Biochemist: The only histidine in our target, an antibiotic biosynthesis monooxygenase from Mycobacteriaceae, lies on a strand at the site considered here. The binder is a nanobody, numbered sequentially rather than by an antibody scheme.

Target: MSPTLLHLPILAGQTPETKEFLAELSGPRAQAYAESQRALEVGKEAWFITRSGDDDILVAYLESVDFAVALQRMSASAQPFDRWFKDRLRSCTGLDLDNPPAMSLPELAAYYTES

Starting nanobody: QVQLVESGGGPVEAGGSLRLSCAASGRTDDIVAMAWFRQAPGKEREFLSVLIEYNGKASIADSVKGRFTMSRDPAKITVYLQMNGLKPEDTAVYYCAAIYPDPRSGSSVFRYDYDWGQGTQVTVSS

Predicted starting complex, target first:
């Protein structure tokens, strides 16, 4: 699996909504989230919120077999959880996973795993 | 670029109401959100409310929840801030902002640009 990092600025005023969204992933939606991640072939995903200047940034770290394929599968998915996920992420960050923009991903500079 | 024209500010007595308007024109196709901020003398700019363009949902800052509401006219790119129960501490310049993707976002960091209106003065007397 390959590491990927995303930086997604949180829209003005949407940090409380973002925290609520993330809490649902580890709470009542945890099973549906796990099923979606298995279908995308994502083996690890961690979410962070950090401050940069006056802005809050949603940072995603994930490990997948192929991130471009995972992104394509999410874009094409009409599964109820995936639609909810895309809607919530769009409300928080403006990122439209039904029509993802072109972006350059951060370069992987170093990686350690114990196995 | 987006041009933003705010209106509806002015003097008001404590307990009164005002309705601010912000009309957007120009290149509005890429707007992802519209927002209201205010800045009192000697203070940092304060977030008040945001309306998400694609679904029309608004969020209000806790400091003004219950007194302020944000809405839009779907036929126009116009947003409103309804301000009720005004207090002297609400005295500030009120700004409208349009939020959209930074065209230089081909970097490894996804970013937004803001276009700002000129601001409208709200003065609440005791």
């Amino acid at each position: 699996m390959s590491p990927t990092l995303l930086h997604l600025p949180i829209l003005a005023g949407q940090t409380p909504e973002t925290k609520e969204f993330l809490a649902e992933l580890s709470g009542p939606r945890a099973q549906a989230y796990a099923e979606s991640q298995r279908a995308l072939e994502v083996g690890k995903e961690a979410w962070f919120i950090t401050r940069s200047g006056d802005d809050d940034i949603l940072v995603a770290y994930l490990e997948s077999v192929d991130f471009a394929v995972a992104l394509q599968r999410m874009s094409a998915s009409a599964q109820p959880f995936d639609r909810w996920f895309k809607d919530r992420l769009r409300s928080c960050t403006g990122l439209d996973l039904d029509n993802p923009p072109a972006m350059s991903l951060p370069e992987l500079a170093a990686y350690y795993t114990e196995s | 670029q987006v041009q933003l024209v705010e209106s509806g500010g002015g003097p008001v007595e404590a307990g009164g109401s005002l309705r601010l308007s912000c009309a957007a024109s120009g290149r509005t196709d890429d707007i992802v959100a519209m927002a209201w901020f205010r800045q009192a003398p000697g203070k940092e700019r304060e977030f008040l409310s945001v309306l998400i363009e694609y679904n029309g949902k608004a969020s209000i800052a806790d400091s003004v929840k219950g007194r302020f509401t944000m809405s839009r006219d779907p036929a126009k790119i116009t947003v409103y801030l309804q301000m009720n129960g005004l207090k002297p501490e609400d005295t500030a310049v009120y700004y409208c902002a349009a939020i959209y993707p930074d065209p230089r976002s081909g970097s490894s960091v996804f970013r937004y640009d803001y276009d700002w209106g000129q601001g409208t003065q709200v003065t609440v007397s005791s």

Structural biologist: All the structures and outcomes here are computed, not measured. Each design is compared with its parent, the best design so far.

Biochemist: In CDR1, V32 grazes target L11. In CDR2, Y54 hydrogen-bonds to target D87 and rests against D87, R90 and S91 on a helix. Evaluate V32->I with Y54->Q: better binder, worse, or equivalent?

Structural biologist: A far worse binder, by prediction. No reliable pose emerges. Losing the ring against the helix may matter, but the two substitutions cannot be separated.

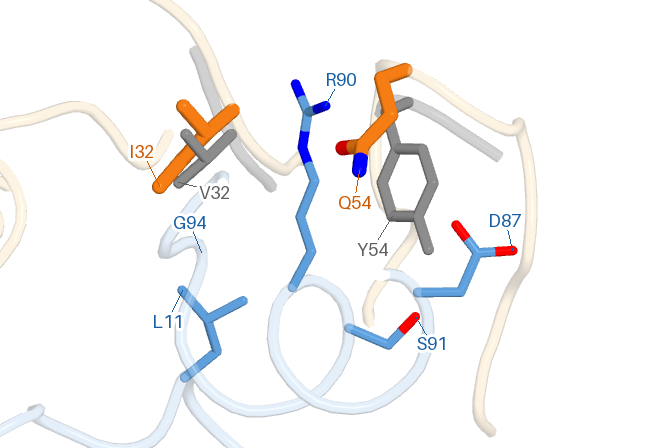
V32->I and Y54->Q near target L11, D87, R90 and S91, with old side chains gray, new ones orange and target residues blue. These views use one predicted model apiece and draw its polar contacts as dashes; the text goes by what most predictions agree on, which may be fewer bonds.

Biochemist: V50 in CDR2 touches target Q14, and F110 in CDR3 lies against target L8, P9 and P101. True or false: V50->H with F110->W changes binding very little.

Structural biologist: False; predicted binding deteriorates sharply. The nanobody cannot be placed with confidence. Both side chains grow, so crowding is plausible at either position.

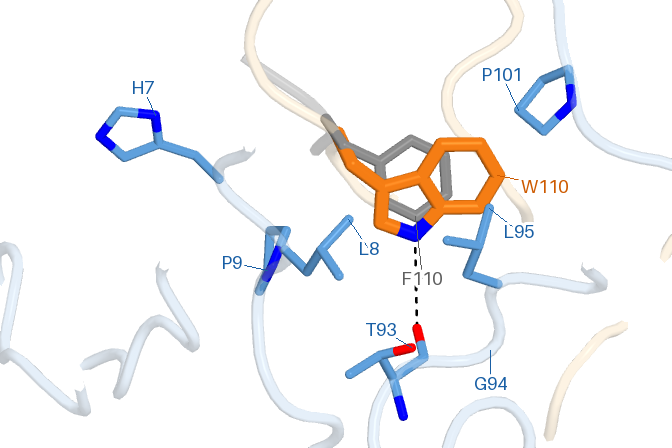
F110->W among target H7, L8, P9, L95 and P101.

Biochemist: S108 in CDR3 leans on target L105 and P106. Does binding get worse or better with S108->G?

Structural biologist: Far better, the prediction says, and this becomes the parent. G108 forms backbone-to-backbone hydrogen bonds with target H7 and S104, and binder S107 also bonds to S104, although F110 loses target P9. Glycine's flexibility and lack of a side chain probably let the backbones meet.

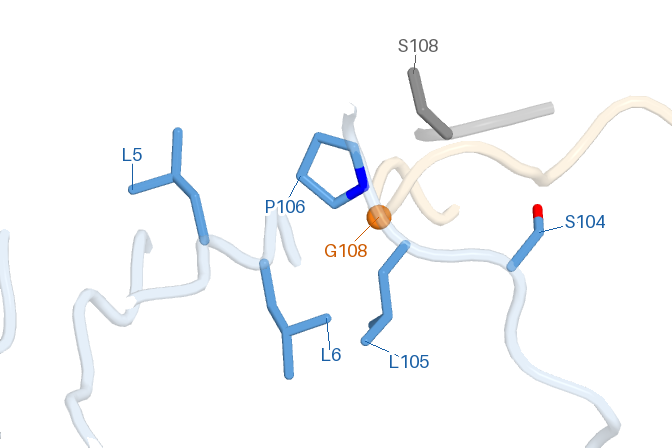
S108->G beside target S104, L105 and P106.

Biochemist: V50 now touches target A12, and G108 has those backbone bonds. In which direction does V50->I with G108->L push binding?

Structural biologist: Steeply downward, as modelled. I50 adds target L11, and L108 contacts target M103 and S104, but its bond to H7 is gone, as are binder S107's bonds to S104. Extra packing seems a poor trade for backbone pairing, though neither substitution is isolated.

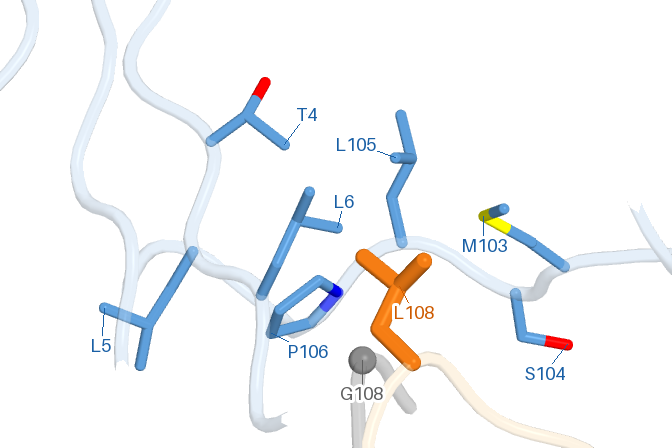
G108->L beside target L5, L6, M103 and S104.

Biochemist: Y54 bonds to target D87, and G108 to target H7 and S104. Is the effect of Y54->E with G108->Y on affinity positive, negative, or null?

Structural biologist: Predicted to be strongly negative, leaving no dependable pose. Glutamate might repel target D87, and tyrosine might obstruct the backbone pairing.

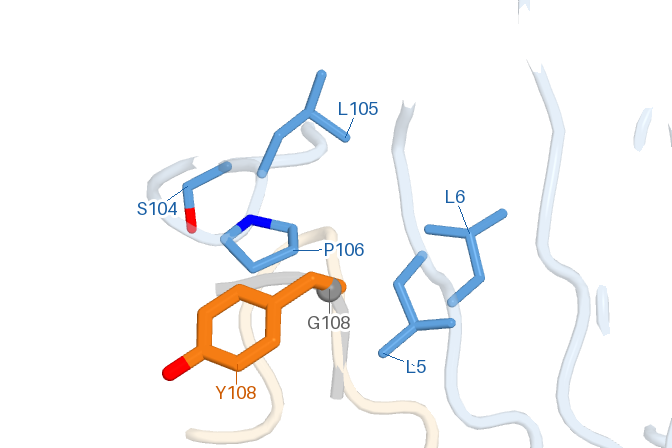
G108->Y, laid onto the earlier design's pose, near target L5, L6 and S104.

Biochemist: So if I introduce V50->A, trimming the side chain against target A12, does binding go down?

Structural biologist: No, predicted binding holds about steady, and the parent stays. A50 still reaches target A12. Binder I52 gains target L11, while binder S59 loses its bond to target Q14. Valine's full bulk appears unnecessary.

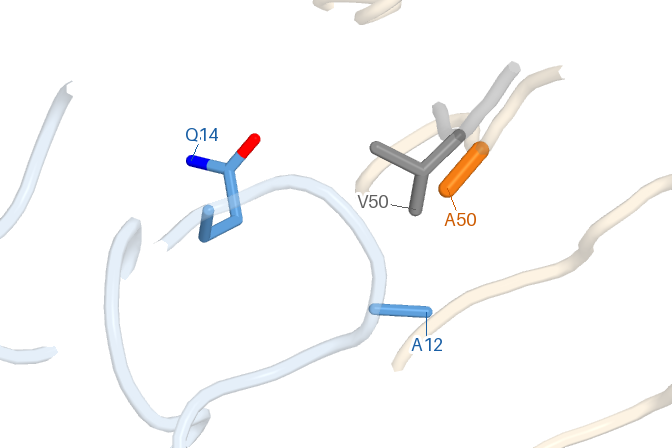
V50->A beside target A12 and Q14.

Biochemist: In CDR2, I52 rests on target Q14 and S59 hydrogen-bonds to it. How do you rate I52->P with S59->D?

Structural biologist: A far worse binder is predicted, with no convincing placement. Proline could distort the loop, or aspartate could upset the hydrogen bonding around target Q14.

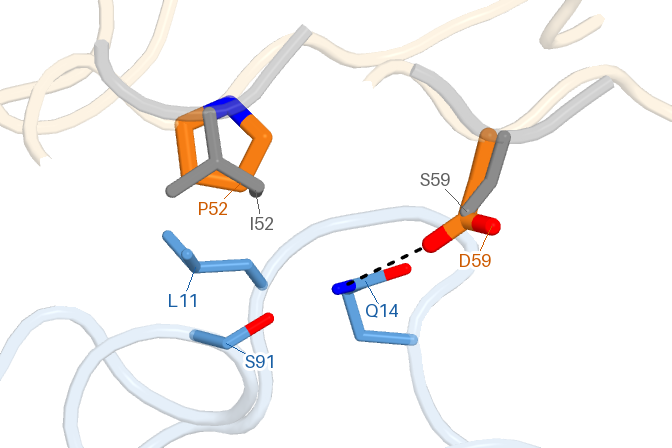
I52->P and S59->D near target L11, Q14 and S91.

Biochemist: The backbone of S107 in CDR3 bonds to target S104. True or false: S107->T changes binding very little.

Structural biologist: False; computed binding deteriorates greatly. T107 still touches target S104, but the hydrogen bonds vanish. Threonine branches close to the backbone, which may disfavor the shape needed for pairing.

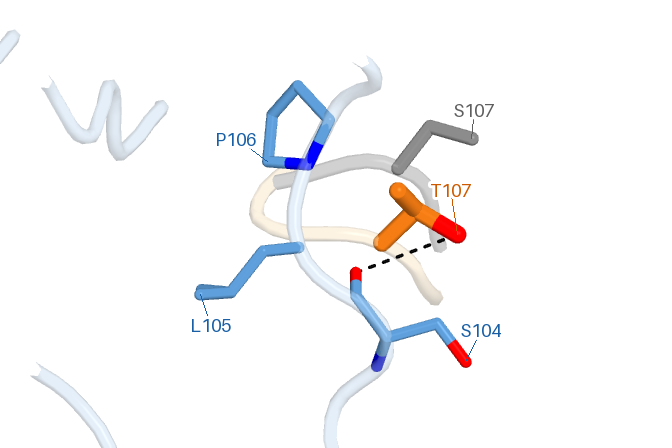
S107->T beside target S104, L105 and P106.

Biochemist: S107 pairs with target S104, while F110 pairs with target H7's backbone and nestles among L8, L95, P101 and M103. Is binding worse or better with S107->L plus F110->Y?

Structural biologist: Worse, by prediction. L107 finds target F67, L71, L95, P101 and M103, and pairs with A102 instead of S104. Y110 keeps target H7, L8 and L95 but loses P101 and M103. The loop seems to rearrange, with new hydrophobic contacts failing to repay those displaced.

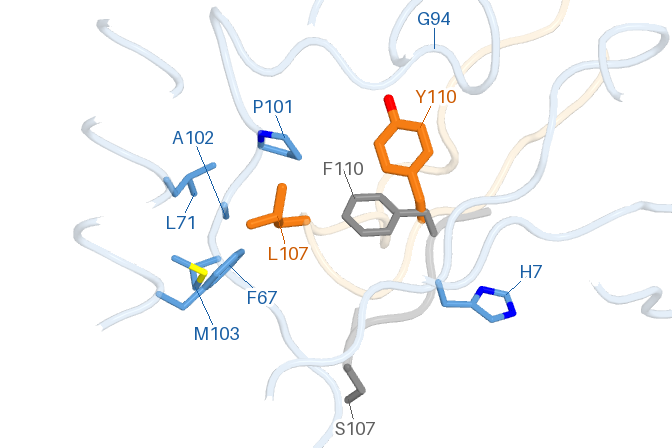
S107->L and F110->Y, with the old binder laid onto the new pose, near target H7, F67, L71 and A102.

Biochemist: Y54 sits against target D87, R90 and S91, and V109 in CDR3 touches target H7. Which way does Y54->H with V109->Y push binding?

Structural biologist: Upward in the prediction, so both carry forward. H54 keeps those three partners, losing only the bond to D87's backbone, and Y109 stays on H7. Binder N55 now bonds to target S91, I52 touches that serine, and V32 reaches target G94. The smaller ring may let CDR2 settle closer, though this pair alone cannot assign credit.

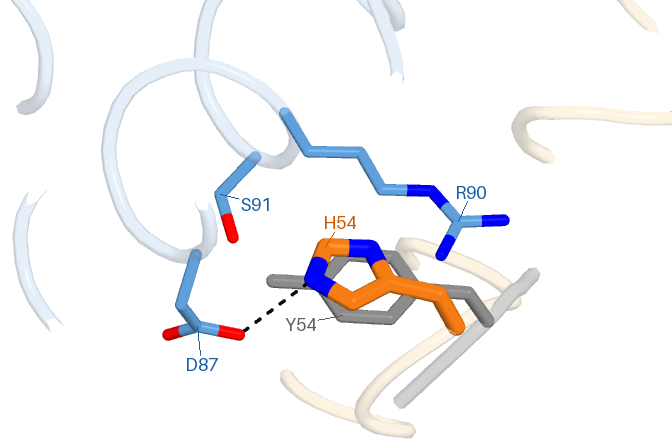
Y54->H beside target D87, R90 and S91.

Biochemist: I52 touches target Q14 and S91, while the binder's own P101, in CDR3, has no lasting contact. Is the effect of I52->R with P101->L positive, negative, or null?

Structural biologist: Positive for predicted affinity, and this is the new parent. R52 forms a salt bridge with target E17 and hydrogen-bonds to Q14 and the S91 backbone. L101 meets target P9 and L95. Binder A33 and I99 gain target L11, and Y112 bonds to target P9's backbone, though S107 loses a bond to target S104. Either could help, since arginine suits the polar patch and leucine the nonpolar one.

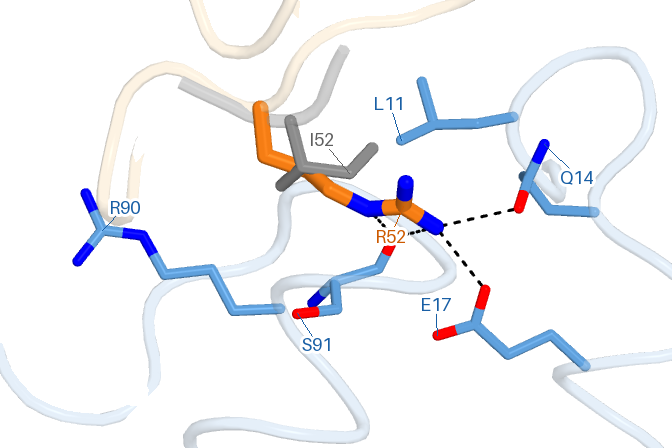
I52->R among target Q14, E17 and S91.

Biochemist: R52 holds that polar network, and I99 in CDR3 touches target L11. If I introduce R52->K with I99->S, does binding go down?

Structural biologist: Yes, modelled binding drops. K52 retains the salt bridge and the bonds to target Q14 and S91, whereas S99 hardly reaches target L11. Lost hydrophobic packing is the likelier cause, but lysine may contribute.

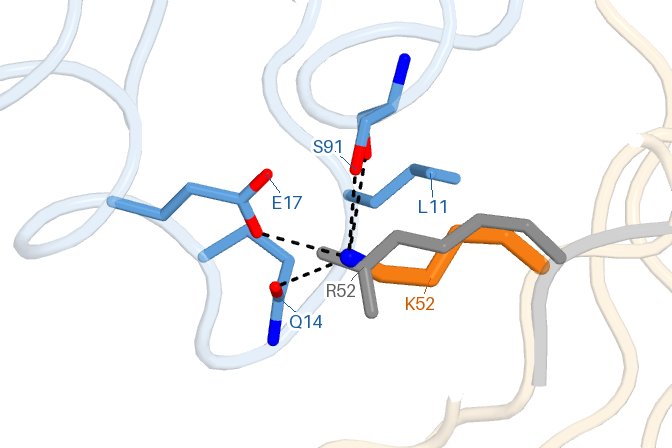
R52->K near target L11, Q14, E17 and S91.

Biochemist: Y109 lies against target H7. Evaluate the reversion Y109->V: better, worse, or equivalent?

Structural biologist: About equivalent in predicted binding, so the parent keeps Y109. Valine touches target H7 too. This suggests that Y54->H drives the gain it shares with V109->Y, although the background now differs.

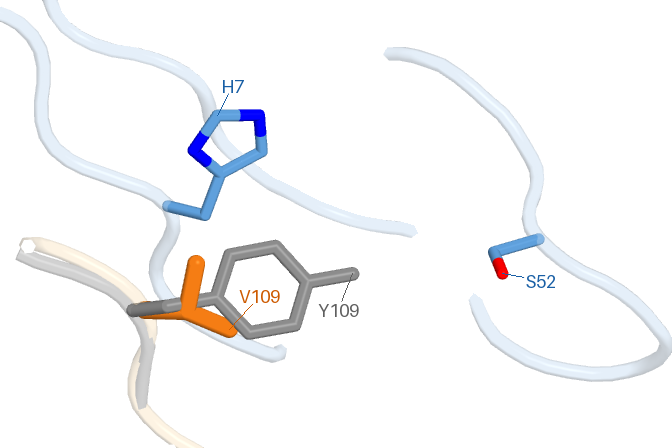
Y109->V beside target H7 and S52.

Biochemist: Neither K57 in CDR2 nor R104 in CDR3 touches the target consistently. True or false: K57->Y with R104->D changes binding very little.

Structural biologist: True, as computed, and the parent stands. Neither replacement engages the target, which probably explains why even a charge reversal is tolerated.

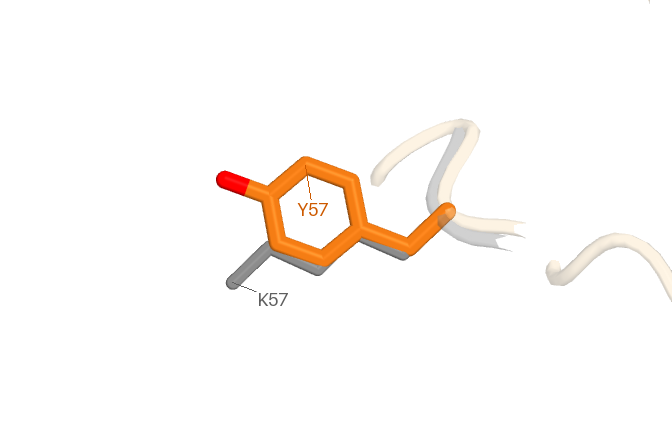
K57->Y, with no target residue close enough to draw.

Biochemist: Y109 contacts target H7, while Y114 in CDR3 has no regular partner. Does binding get worse or better with Y109->D plus Y114->T?

Structural biologist: Neither is expected, and the parent is unchanged. D109 only brushes target H7, so side-chain packing there seems dispensable.

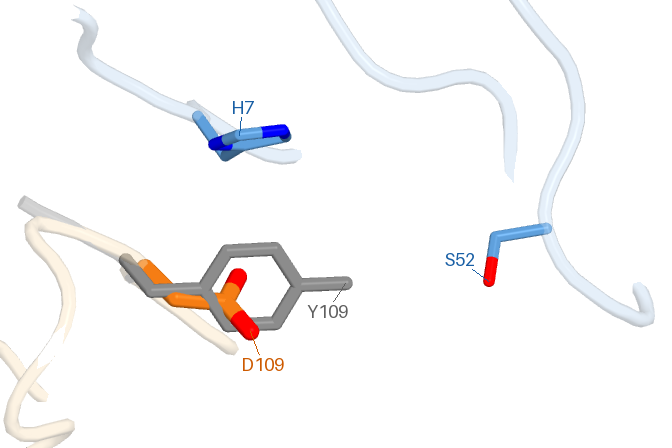
Y109->D beside target H7 and S52.

Biochemist: G108 pairs with target H7 and S104. F110 also pairs with H7 and occupies the target's L8, L95, P101 and M103 patch. Where does G108->H with F110->S push binding?

Structural biologist: Far downward, by prediction. H108 still bonds to target S104 but not H7, and S110 merely skims target H7, P9 and I57. Binder V32, L101 and Y112 also lose contacts. Added bulk at 108 and the missing ring may both unseat the loop.

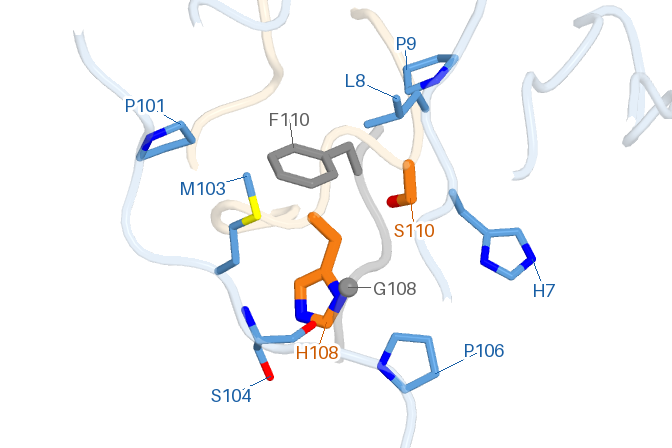
G108->H and F110->S near target H7, L8, P101, M103 and S104.

Biochemist: Y112 in CDR3 bonds to the backbones of target P9, L11 and T93, and lies against those and I10. Binder D113 makes no stable contact. Is Y112->K with D113->K positive, negative, or null?

Structural biologist: Negative for computed affinity. K112 gains a salt bridge with target D55 and a bond to I10's backbone, but tyrosine's bonds disappear, and binder A33 and I99 leave target L11. K113 stays unengaged. A charge pair apparently cannot replace tyrosine's combined packing and hydrogen bonding.

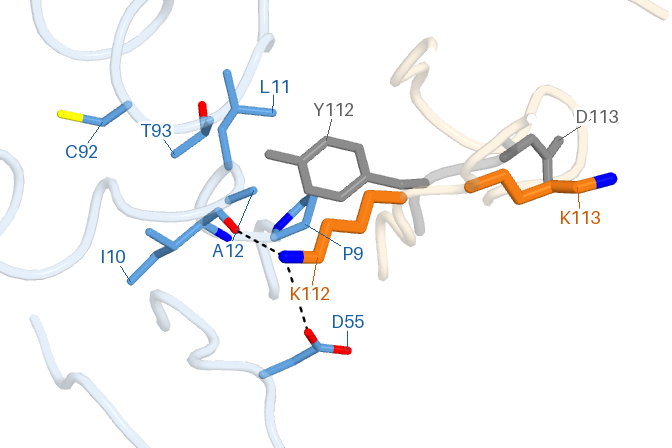
Y112->K and D113->K near target P9, I10, L11, D55 and T93.

Biochemist: S105 in CDR3 has no settled contact, while F110 holds target H7 and the hydrophobic patch. If I introduce S105->N with F110->G, does binding go down?

Structural biologist: Yes, predicted binding drops a long way. N105 finds no partner, G110 scarcely reaches target P9, and binder V32, A33 and I99 lose their packing. Removing the phenyl ring probably loosens the surrounding interface too.

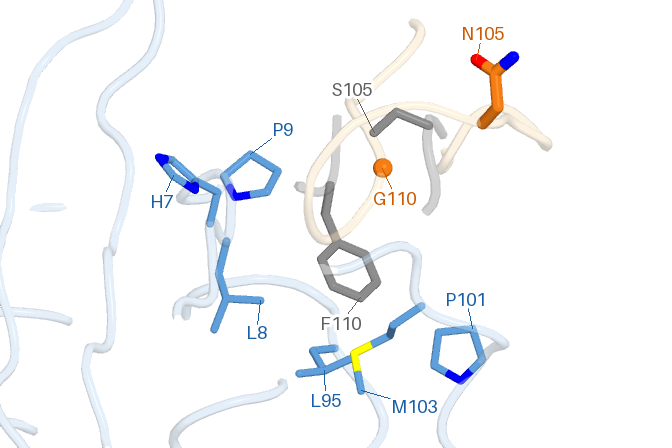
S105->N and F110->G, with target H7, L8, P9, L95, P101 and M103.

Biochemist: Which design comes out best overall?

Structural biologist: The one carrying I52->R, Y54->H, P101->L, S108->G and V109->Y. It is predicted to bind far better than the start, with a confidently modelled interface.

Its sequence: QVQLVESGGGPVEAGGSLRLSCAASGRTDDIVAMAWFRQAPGKEREFLSVLREHNGKASIADSVKGRFTMSRDPAKITVYLQMNGLKPEDTAVYYCAAIYLDPRSGSGYFRYDYDWGQGTQVTVSS

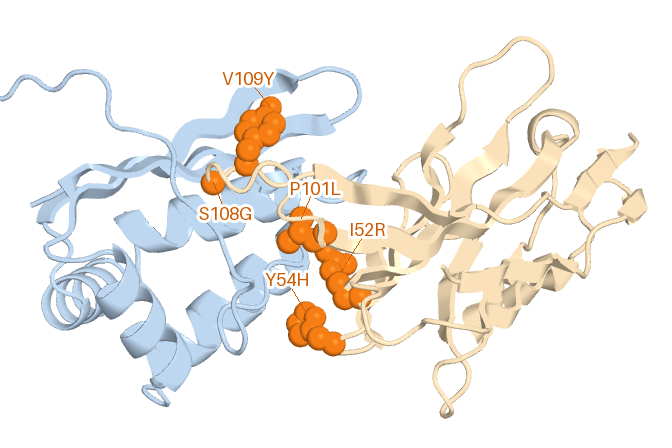
The whole final complex, with the target pale blue, the binder pale orange and side chains that differ from the start as orange spheres.

Biochemist: What does this target want from a binder?

Structural biologist: The predictions favor a CDR3 backbone that pairs with target H7 and S104, helped by glycine at 108 and serine at 107. They favor phenylalanine at 110 against target L8, L95, P101 and M103, and tyrosine at 112 bonding to the backbones of target P9, L11 and T93. Nonpolar side chains at binder 99 and 101 appear to support that region.

In CDR2, they favor arginine at 52 facing target Q14 and E17, and histidine at 54 beside target D87, with binder N55 and S59 adding hydrogen bonds. Many of these preferences rest on paired substitutions, so those at 107 and 108 are the firmest.

Binder positions 57, 104, 109 and 114 look tolerant, and 50 accepts valine or alanine. The predictions argue against bulk at 108, threonine at 107 and stripping the rings from 110 or 112. New side-chain contacts seem not to compensate for disrupting the backbone pairing.